Nanobody recognition of a Nitrospira sugar nucleotide-binding protein

A tryptophan on a target helix marks the site considered here, on a sugar nucleotide-binding protein from Nitrospira sp. The site continues along the helix, through a proline-containing loop and into a strand. All structures are models, and every effect on binding comes from a computed interface score rather than an experiment.

Target: MLPSLYPKATIVRTSLLYDLRTPNGATARLIRAIETDEPYTLFTDEYRCPMWMENLAEVLLKLAGKDYGGILNLGGPEHLNRWDLGMKLLQHFGIAPTPNIQEGTIEESNLIRPPDLTIDSSLAQQLLQTPLLSLEEAQQDAAP

Starting nanobody: EVQLVESGGGLVQAGGSLRLSCVASGINIDDDMMAWYRQPPGNERDWVATIYRGLLFYADSVKGRFTVSRDNAKNTLYLQMNSLEPEDTATYYCWDKANKIWGQGTLVTVSS

In silico complex, binder last:
């Protein structure tokens, strides 16, 4: 999409998304692996800026009311590895990890994958009044 | 040699409390994922509780009654058991995931 054809177009880049009301995406796969006792590895050297899906939805609605064009990064404020995020989400849903759920590292796996996809969301924080929530803040907001 | 040694079991009346200890030697248990399991007489070993750093997980049957904790200075895992029921009668084992080792167990008997 060329900006000159759409002068107010905004391209949003997100990070790893999570839901706190029902497990979906990566969390659902982790829970399925627990339920089926199938081998499943989460990496301690794979970092992301996880963002709550409802927080993203609210931010996108507020962005629709702004006169901004360009690229905007929308990720959570925390820099978390996939293993620790997985364990925190399991605790949130009241599900214990089983022995088949293994921690590992990208380095030892010989896989080619990005170890750190940190995004800088400081522009979004300046532009928008809606806060980008940490996992703990999102859990407080999601509480009944 | 790496060892886990449980203690604190015994006979207790229903409604009573016990605290189990699991002392680790030959390893440092800081940040390890560790768990308590129990084996009722004549039955399979069942999962009870898990601790991983600040994250705590409990089986439905013990939620609100049992608390798992760790004292890193003493290299010790604990299980505080309150409001004990006869169904809690079992041999209790601690387990360290990283080293894949079990303790020898400590017997808890809850009388009605």
């Amino acid at each position: 999409m060329l900006p000159s054809l759409y002068p107010k177009a905004t391209i949003v880049r997100t990070s790893l998304l999570y839901d706190l009301r029902t497990p979906n995406g990566a969390t659902a796969r982790l829970i399925r692996a627990i339920e089926t006792d199938e081998p499943y590895t989460l990496f301690t050297d794979e970092y992301r800026c996880p963002m709550w899906m409802e927080n993203l939805a609210e931010v996108l609605l507020k962005l629709a009311g702004k006169d901004y064009g360009g690229i905007l990064n929308l990720g959570g404020p925390e820099h978390l590895n996939r293993w620790d995020l997985g364990m925190k989400l399991l605790q949130h849903f009241g599900i214990a990890p089983t022995p088949n759920i293994q921690e590992g590292t990208i380095e030892e796996s010989n896989l080619i994958r990005p170890p750190d996809l940190t995004i800088d969301s400081s522009l979004a924080q300046q532009l928008l009044q809606t806060p980008l929530l940490s996992l703990e803040e999102a859990q407080q907001d999601a509480a009944p | 040699e790496v060892q886990l040694v449980e203690s604190g079991g015994g006979l207790v009346q229903a409604g009573g409390s016990l605290r189990l200890s699991c002392v680790a030697s030959g390893i440092n248990i800081d940040d390890d994922m560790m768990a308590w399991y129990r084996q009722p007489p004549g039955n399979e070993r069942d999962w009870v509780a898990t601790i991983y750093r600040g994250l705590l997980f409990y089986a439905d049957s013990v939620k609100g009654r049992f608390t798992v904790s760790r004292d890193n200075a003493k290299n010790t895992l604990y299980l505080q058991m309150n409001s004990l029921e006869p169904e809690d009668t079992a041999t209790y084992y601690c387990w360290d995931k990283a080293n894949k080792i079990w303790g020898q167990g400590t017997l808890v008997t809850v009388s009605s």

Numbering is sequential along each chain, not by an antibody convention. Initially, the binder's CDR1 and CDR2 cover the target's helix and adjoining loop, while CDR3 reaches the target's Pro99 and Ile101. Each design modifies the current lead and is compared with it. Mutations are always in the binder.

1. Asparagine in place of Lys97 and lysine in place of Ala98 alter CDR3. Lys97 hydrogen-bonds to the backbone of target Ile101, while Ala98 has no steady contact. Predicted affinity rises sharply, and this design becomes the current lead. Asn97 keeps that bond and hydrogen-bonds to target Gln102 through both side chain and backbone. Binder Lys98 rests against target Glu103, and binder Lys100 against Gln102. Fuller engagement of the strand probably explains the gain, though neither mutation is isolated.

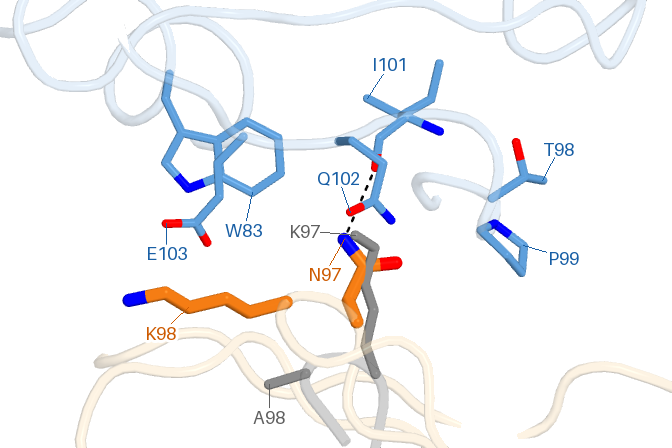
Asparagine in place of Lys97 and lysine in place of Ala98 near target Ile101, Gln102 and Glu103, with old side chains gray, new ones orange and target residues blue. Each close-up shows one of several predicted models, with close polar atoms joined by dashes; a bond that most other predictions lack is treated as absent in the text.

2. This design has phenylalanine in place of Leu56 (CDR2) and arginine in place of Asn97. Leu56 bonds through its backbone to target Gln91, and Asn97 to target Ile101 and Gln102. Predicted affinity is lower. The Gln91 and Ile101 bonds persist, and Arg97 forms a salt bridge with target Glu103. However, the Gln102 bonds disappear, as do the contacts of binder Trp95, Lys98 and Lys100. The new charge pair apparently cannot compensate for a loosened CDR3.

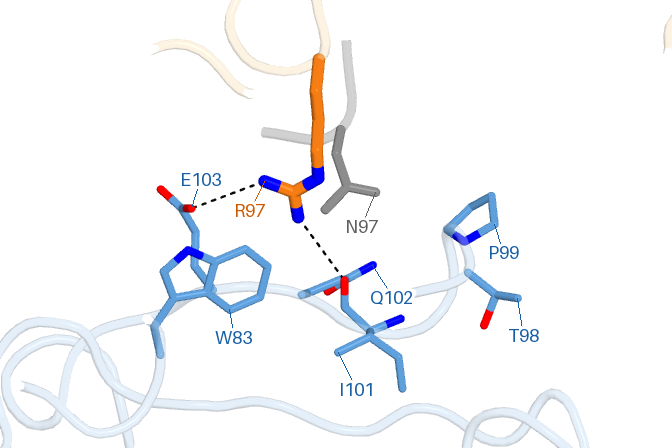
Arginine in place of Asn97, with target Ile101, Gln102 and Glu103.

3. Methionine in place of Leu55 (CDR2) accompanies glutamine in place of Asn97. Leu55 lies against Met87, Lys88 and Gln91 of the target helix, and Asn97 bonds to the strand. The pair is predicted to weaken binding greatly. Met55 keeps the same neighbors, but Gln97 gives up the strand bonds and touches target Trp83. One extra methylene may carry the amide out of position.

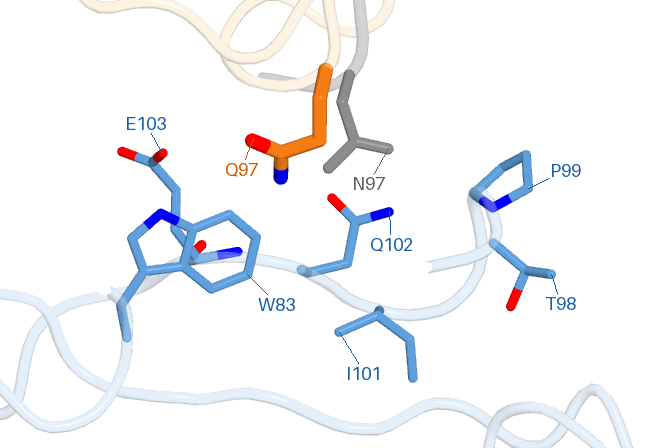
Glutamine in place of Asn97, with target Trp83, Ile101 and Gln102.

4. CDR2 receives tryptophan in place of Tyr52 and proline in place of Arg53. Tyr52 hydrogen-bonds to target Trp83 and Asp84 and touches Met87, while Arg53 forms a salt bridge with Asp84. Predicted affinity falls steeply. No reliable binding geometry emerges, so new contacts cannot be assigned. Proline necessarily removes the positive charge and restricts the backbone, and the larger ring may fit poorly.

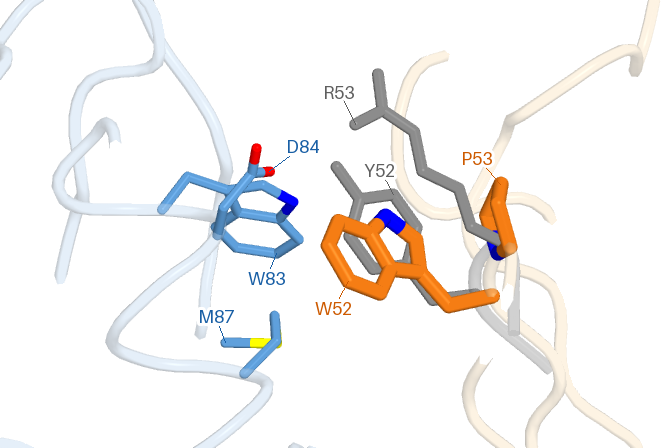
Tryptophan in place of Tyr52 and proline in place of Arg53, with target Trp83, Asp84 and Met87.

5. The mutations are tryptophan in place of Leu55 and asparagine in place of Phe57. Leu55 contacts the target helix, and Phe57 spans target Leu90, Gln91, Ile95, Ala96 and Pro97. The design is far inferior by the score, and its placement is uncertain. A small polar side chain would plausibly leave this largely nonpolar patch uncovered, although added bulk at position 55 may also matter.

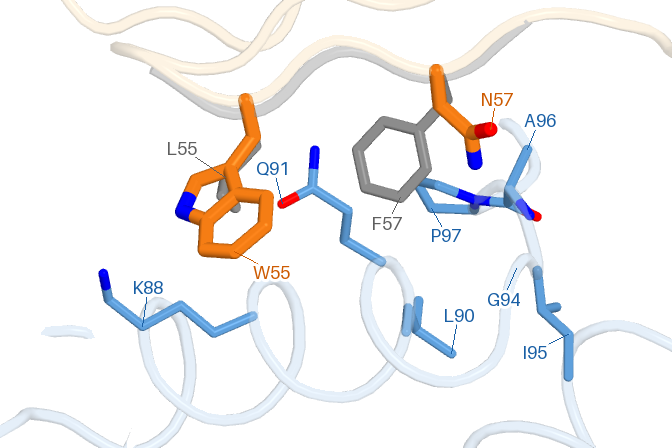
Tryptophan in place of Leu55 and asparagine in place of Phe57, laid onto the earlier design's pose near target Lys88, Leu90, Gln91 and Pro97.

6. Methionine in place of Leu56 is combined with lysine in place of Asn97, affecting the residues bonded to target Gln91 and to the strand, respectively. Predicted affinity decreases greatly. Met56 retains the backbone bond, but Lys97 only grazes target Pro99, Ile101 and Gln102, and binder Lys98 and Lys100 lose their contacts. This suggests that the neighboring lysines need Asn97 to hold them near the strand.

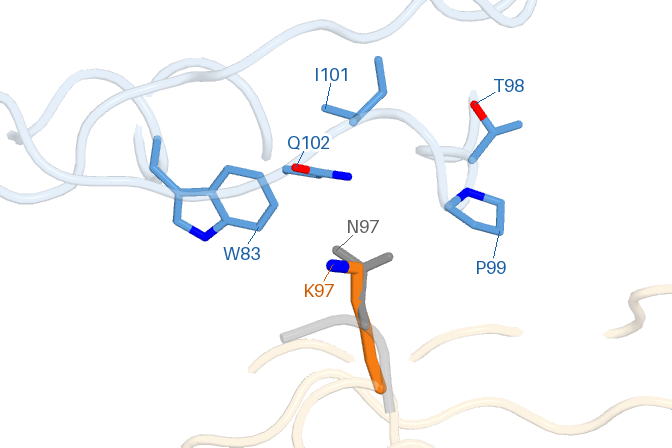
Lysine in place of Asn97, with target Pro99, Ile101 and Gln102.

7. Two basic residues are exchanged, with lysine in place of Arg53 and arginine in place of Lys100. Arg53 pairs with target Asp84, and Lys100 leans on target Gln102. The exchange is predicted to strengthen binding and gives the new current lead. Lys53 preserves the salt bridge. Arg100 stays against Gln102 and adds a hydrogen bond to the backbone of target Pro99. Its guanidinium group, rich in donors, is the likelier source of the gain.

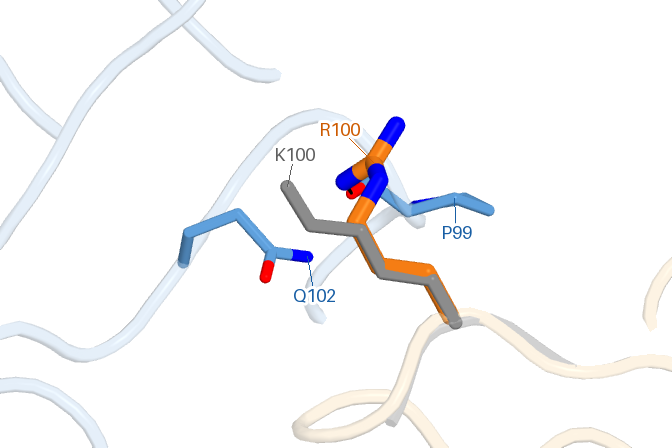
Arginine in place of Lys100, with target Pro99 and Gln102.

8. Leucine in place of Met33 (CDR1) comes with tryptophan in place of Phe57. Met33 touches target Trp83, Met87 and Pro97, and Phe57 covers the junction of helix and loop. Predicted affinity increases, and both mutations enter the current lead. Leu33 keeps methionine's partners. Trp57 reaches target Met87 and hydrogen-bonds to the backbone of target Ile95. Indole seems well suited here, offering a broad nonpolar face and a donor that phenylalanine lacks.

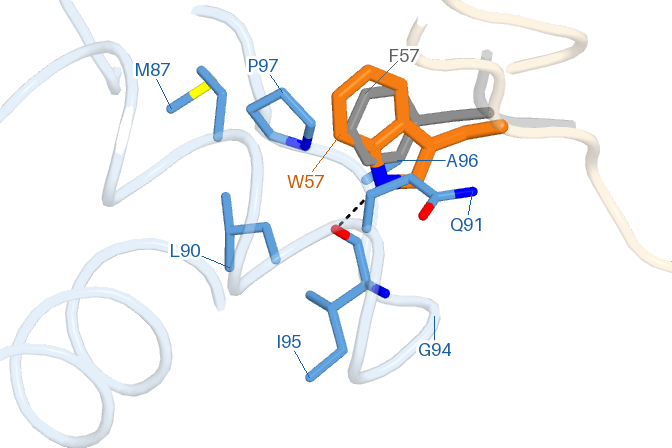
Tryptophan in place of Phe57, with target Met87, Leu90, Gln91, Ile95 and Pro97.

9. This design carries valine in place of Leu33 and arginine in place of Leu55. Both leucines touch target Met87; Leu33 also meets Trp83 and Pro97, and Leu55 meets Lys88 and Gln91. Predicted affinity falls. Val33 reaches only Trp83. Arg55 hydrogen-bonds to Gln91 but leaves Met87 and brings its charge close to Lys88. Binder Trp57 also loses target Met87 and Leu90. Thinner packing and charge repulsion may both contribute.

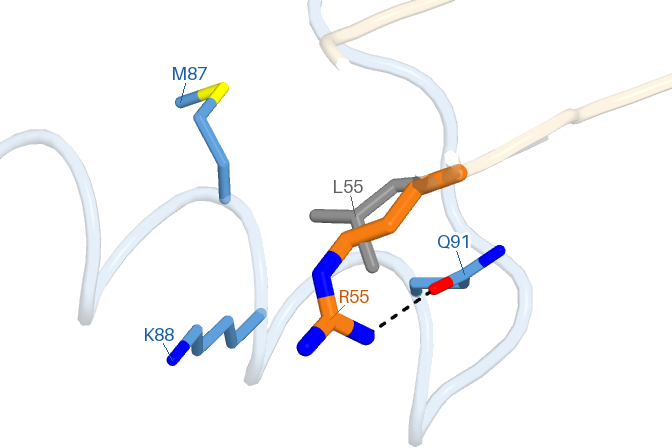
Arginine in place of Leu55, with target Met87, Lys88 and Gln91.

10. Proline in place of Leu56 is paired with glutamine in place of Asn97. The outgoing residues bond to target Gln91 and to target Ile101 and Gln102, respectively. The result is inferior by the score. Pro56 maintains the backbone bond, whereas Gln97 again trades the strand for target Trp83. Binder Leu55 and Trp57 lose target Met87. The contacts do not explain why the penalty is smaller than in design 3.

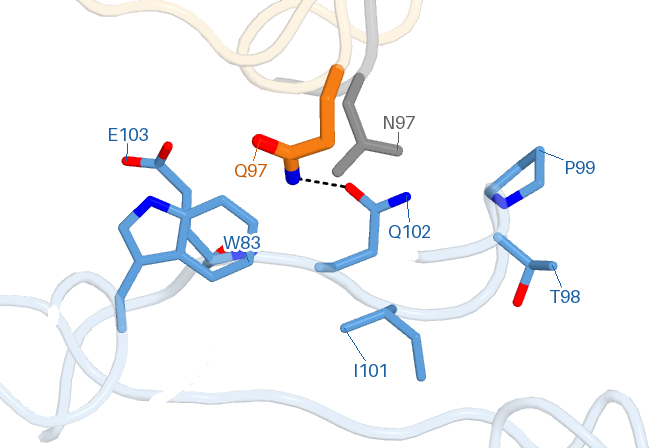
Glutamine in place of Asn97, near target Trp83 and the Ile101 to Glu103 segment.

11. Isoleucine in place of Tyr52 and phenylalanine in place of Asn97 replace the residues that hydrogen-bond to target Trp83 and Asp84 and to the strand. Predicted affinity is much lower. Ile52 still touches Trp83 and Met87, and Phe97 lies along target Pro97, Thr98 and Pro99, but neither forms hydrogen bonds. Nonpolar contact with the loop appears a poor substitute for anchoring to the strand, and losing the ring at position 52 may add to the cost.

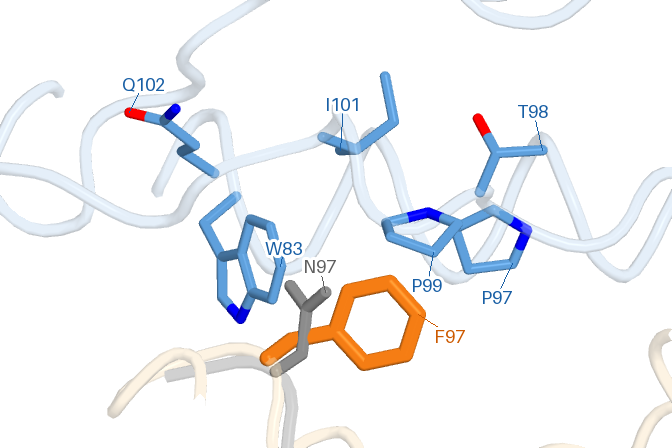
Phenylalanine in place of Asn97, with target Pro97, Thr98 and Pro99.

12. Here threonine in place of Leu56 joins leucine in place of Asn97, at the contacts with target Gln91 and with target Ile101 and Gln102. These mutations are predicted to weaken binding substantially. Thr56 keeps the backbone bond, while Leu97 meets only target Trp83. Leucine resembles asparagine in size and branching, so shape without the polar amide seems insufficient.

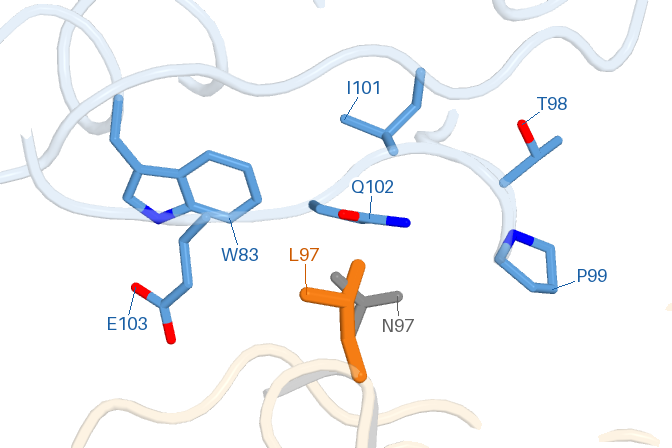
Leucine in place of Asn97, with target Trp83, Ile101 and Gln102.

13. The design has phenylalanine in place of Tyr52 and leucine in place of Trp95 (CDR3). Tyr52 bonds to target Trp83 and Asp84, and Trp95 rests on target Pro99. Predicted affinity is essentially unchanged, and the current lead stays. Phe52 loses the hydrogen bonds but touches Trp83, Asp84 and Met87, while Leu95 still meets Pro99. Binder Asn97 regains a backbone bond to target Gln102, and binder Asp32 approaches the like-charged target Glu103. Unless these effects mask a loss, the tyrosine hydroxyl appears dispensable.

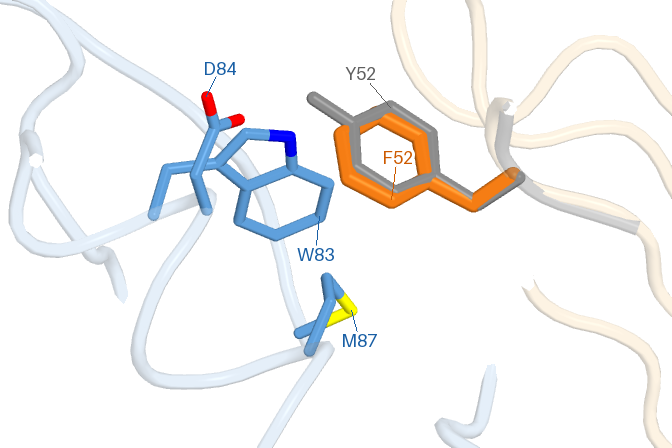
Phenylalanine in place of Tyr52, with target Trp83, Asp84 and Met87.

14. Methionine in place of Tyr52 and threonine in place of Trp57 remove the rings facing target Trp83 and the helix-loop junction. Predicted affinity falls a long way, and the model offers no dependable arrangement of the complex. The loss of broad, rigid surfaces is a plausible cause, but it cannot be assigned to either position alone.

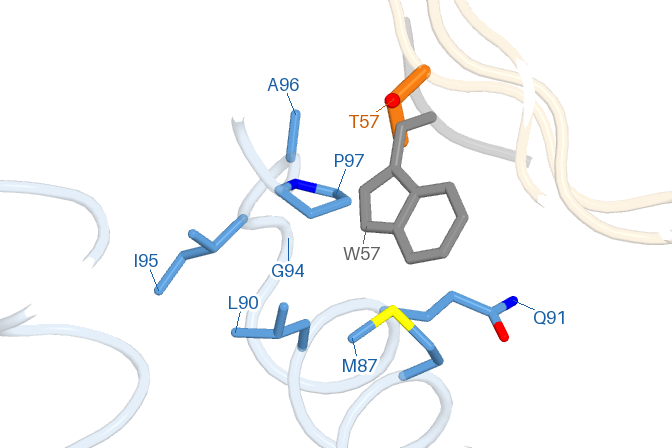
Threonine in place of Trp57, with target Met87, Leu90, Ile95 and Pro97.

15. Isoleucine in place of Leu33 accompanies leucine in place of Tyr52. Both outgoing residues touch target Trp83 and Met87, and Tyr52 also bonds to Asp84. Predicted affinity decreases sharply. Ile33 loses Met87, and Leu52 keeps nonpolar contact without hydrogen bonds. Binder Tyr37, Trp57 and Arg100 also lose contacts, despite a new salt bridge between binder Lys98 and target Glu103. Since phenylalanine is tolerated at position 52, the missing ring and the altered branching at 33 are likelier causes than the missing hydroxyl.

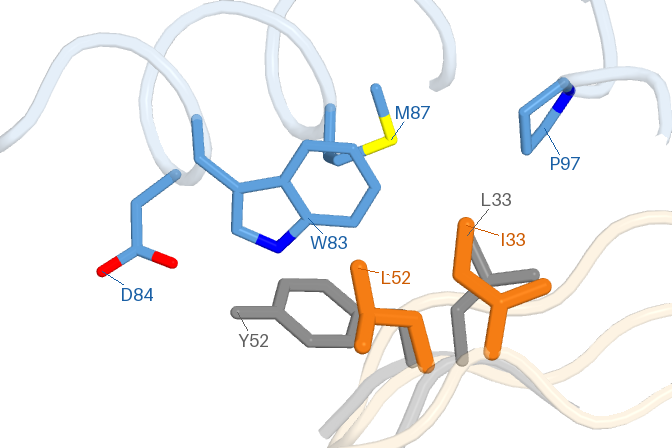
Leucine in place of Tyr52 and isoleucine in place of Leu33, with target Trp83, Asp84, Met87 and Pro97.

The best overall is design 8, whose predicted affinity is much higher than that of the starting nanobody and whose interface is modelled with confidence. It carries the mutations Leu33, Lys53, Trp57, Asn97, Lys98 and Arg100.

Final nanobody: EVQLVESGGGLVQAGGSLRLSCVASGINIDDDLMAWYRQPPGNERDWVATIYKGLLWYADSVKGRFTVSRDNAKNTLYLQMNSLEPEDTATYYCWDNKNRIWGQGTLVTVSS

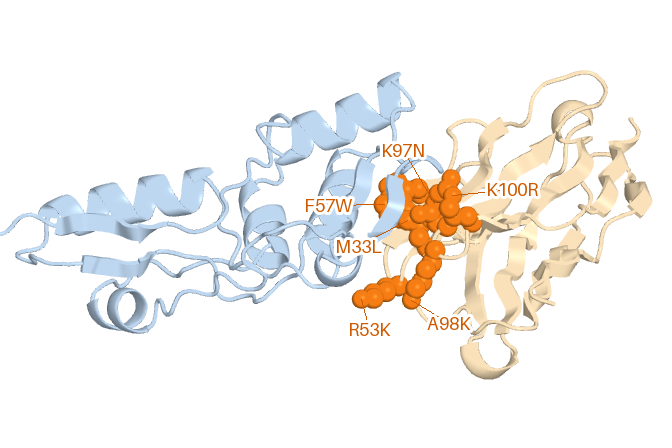
The final complex, with the target pale blue, the binder pale orange and side chains that differ from the start as orange spheres.

Because the mutations come in pairs, single-position preferences remain inferences. Against the target helix, the predictions favor leucine at binder positions 33 and 55 around Met87, tyrosine or phenylalanine at 52 beside Trp83, and a positive charge at 53 opposite Asp84. At the helix-loop junction they favor a large aromatic residue at 57, preferably tryptophan. Position 56 bonds through its backbone with every side chain tried, though no replacement appears in an improved design.

Along the target strand, the predictions favor the short amide of asparagine at binder position 97, bonded to Ile101 and Gln102, with lysine at 98 near Glu103 and arginine at 100 reaching the Pro99 backbone. They disfavor longer or nonpolar side chains at 97, small polar ones at 57, aliphatic ones at 52, beta-branched ones at 33, and a positive charge at 55 beside the target's Lys88.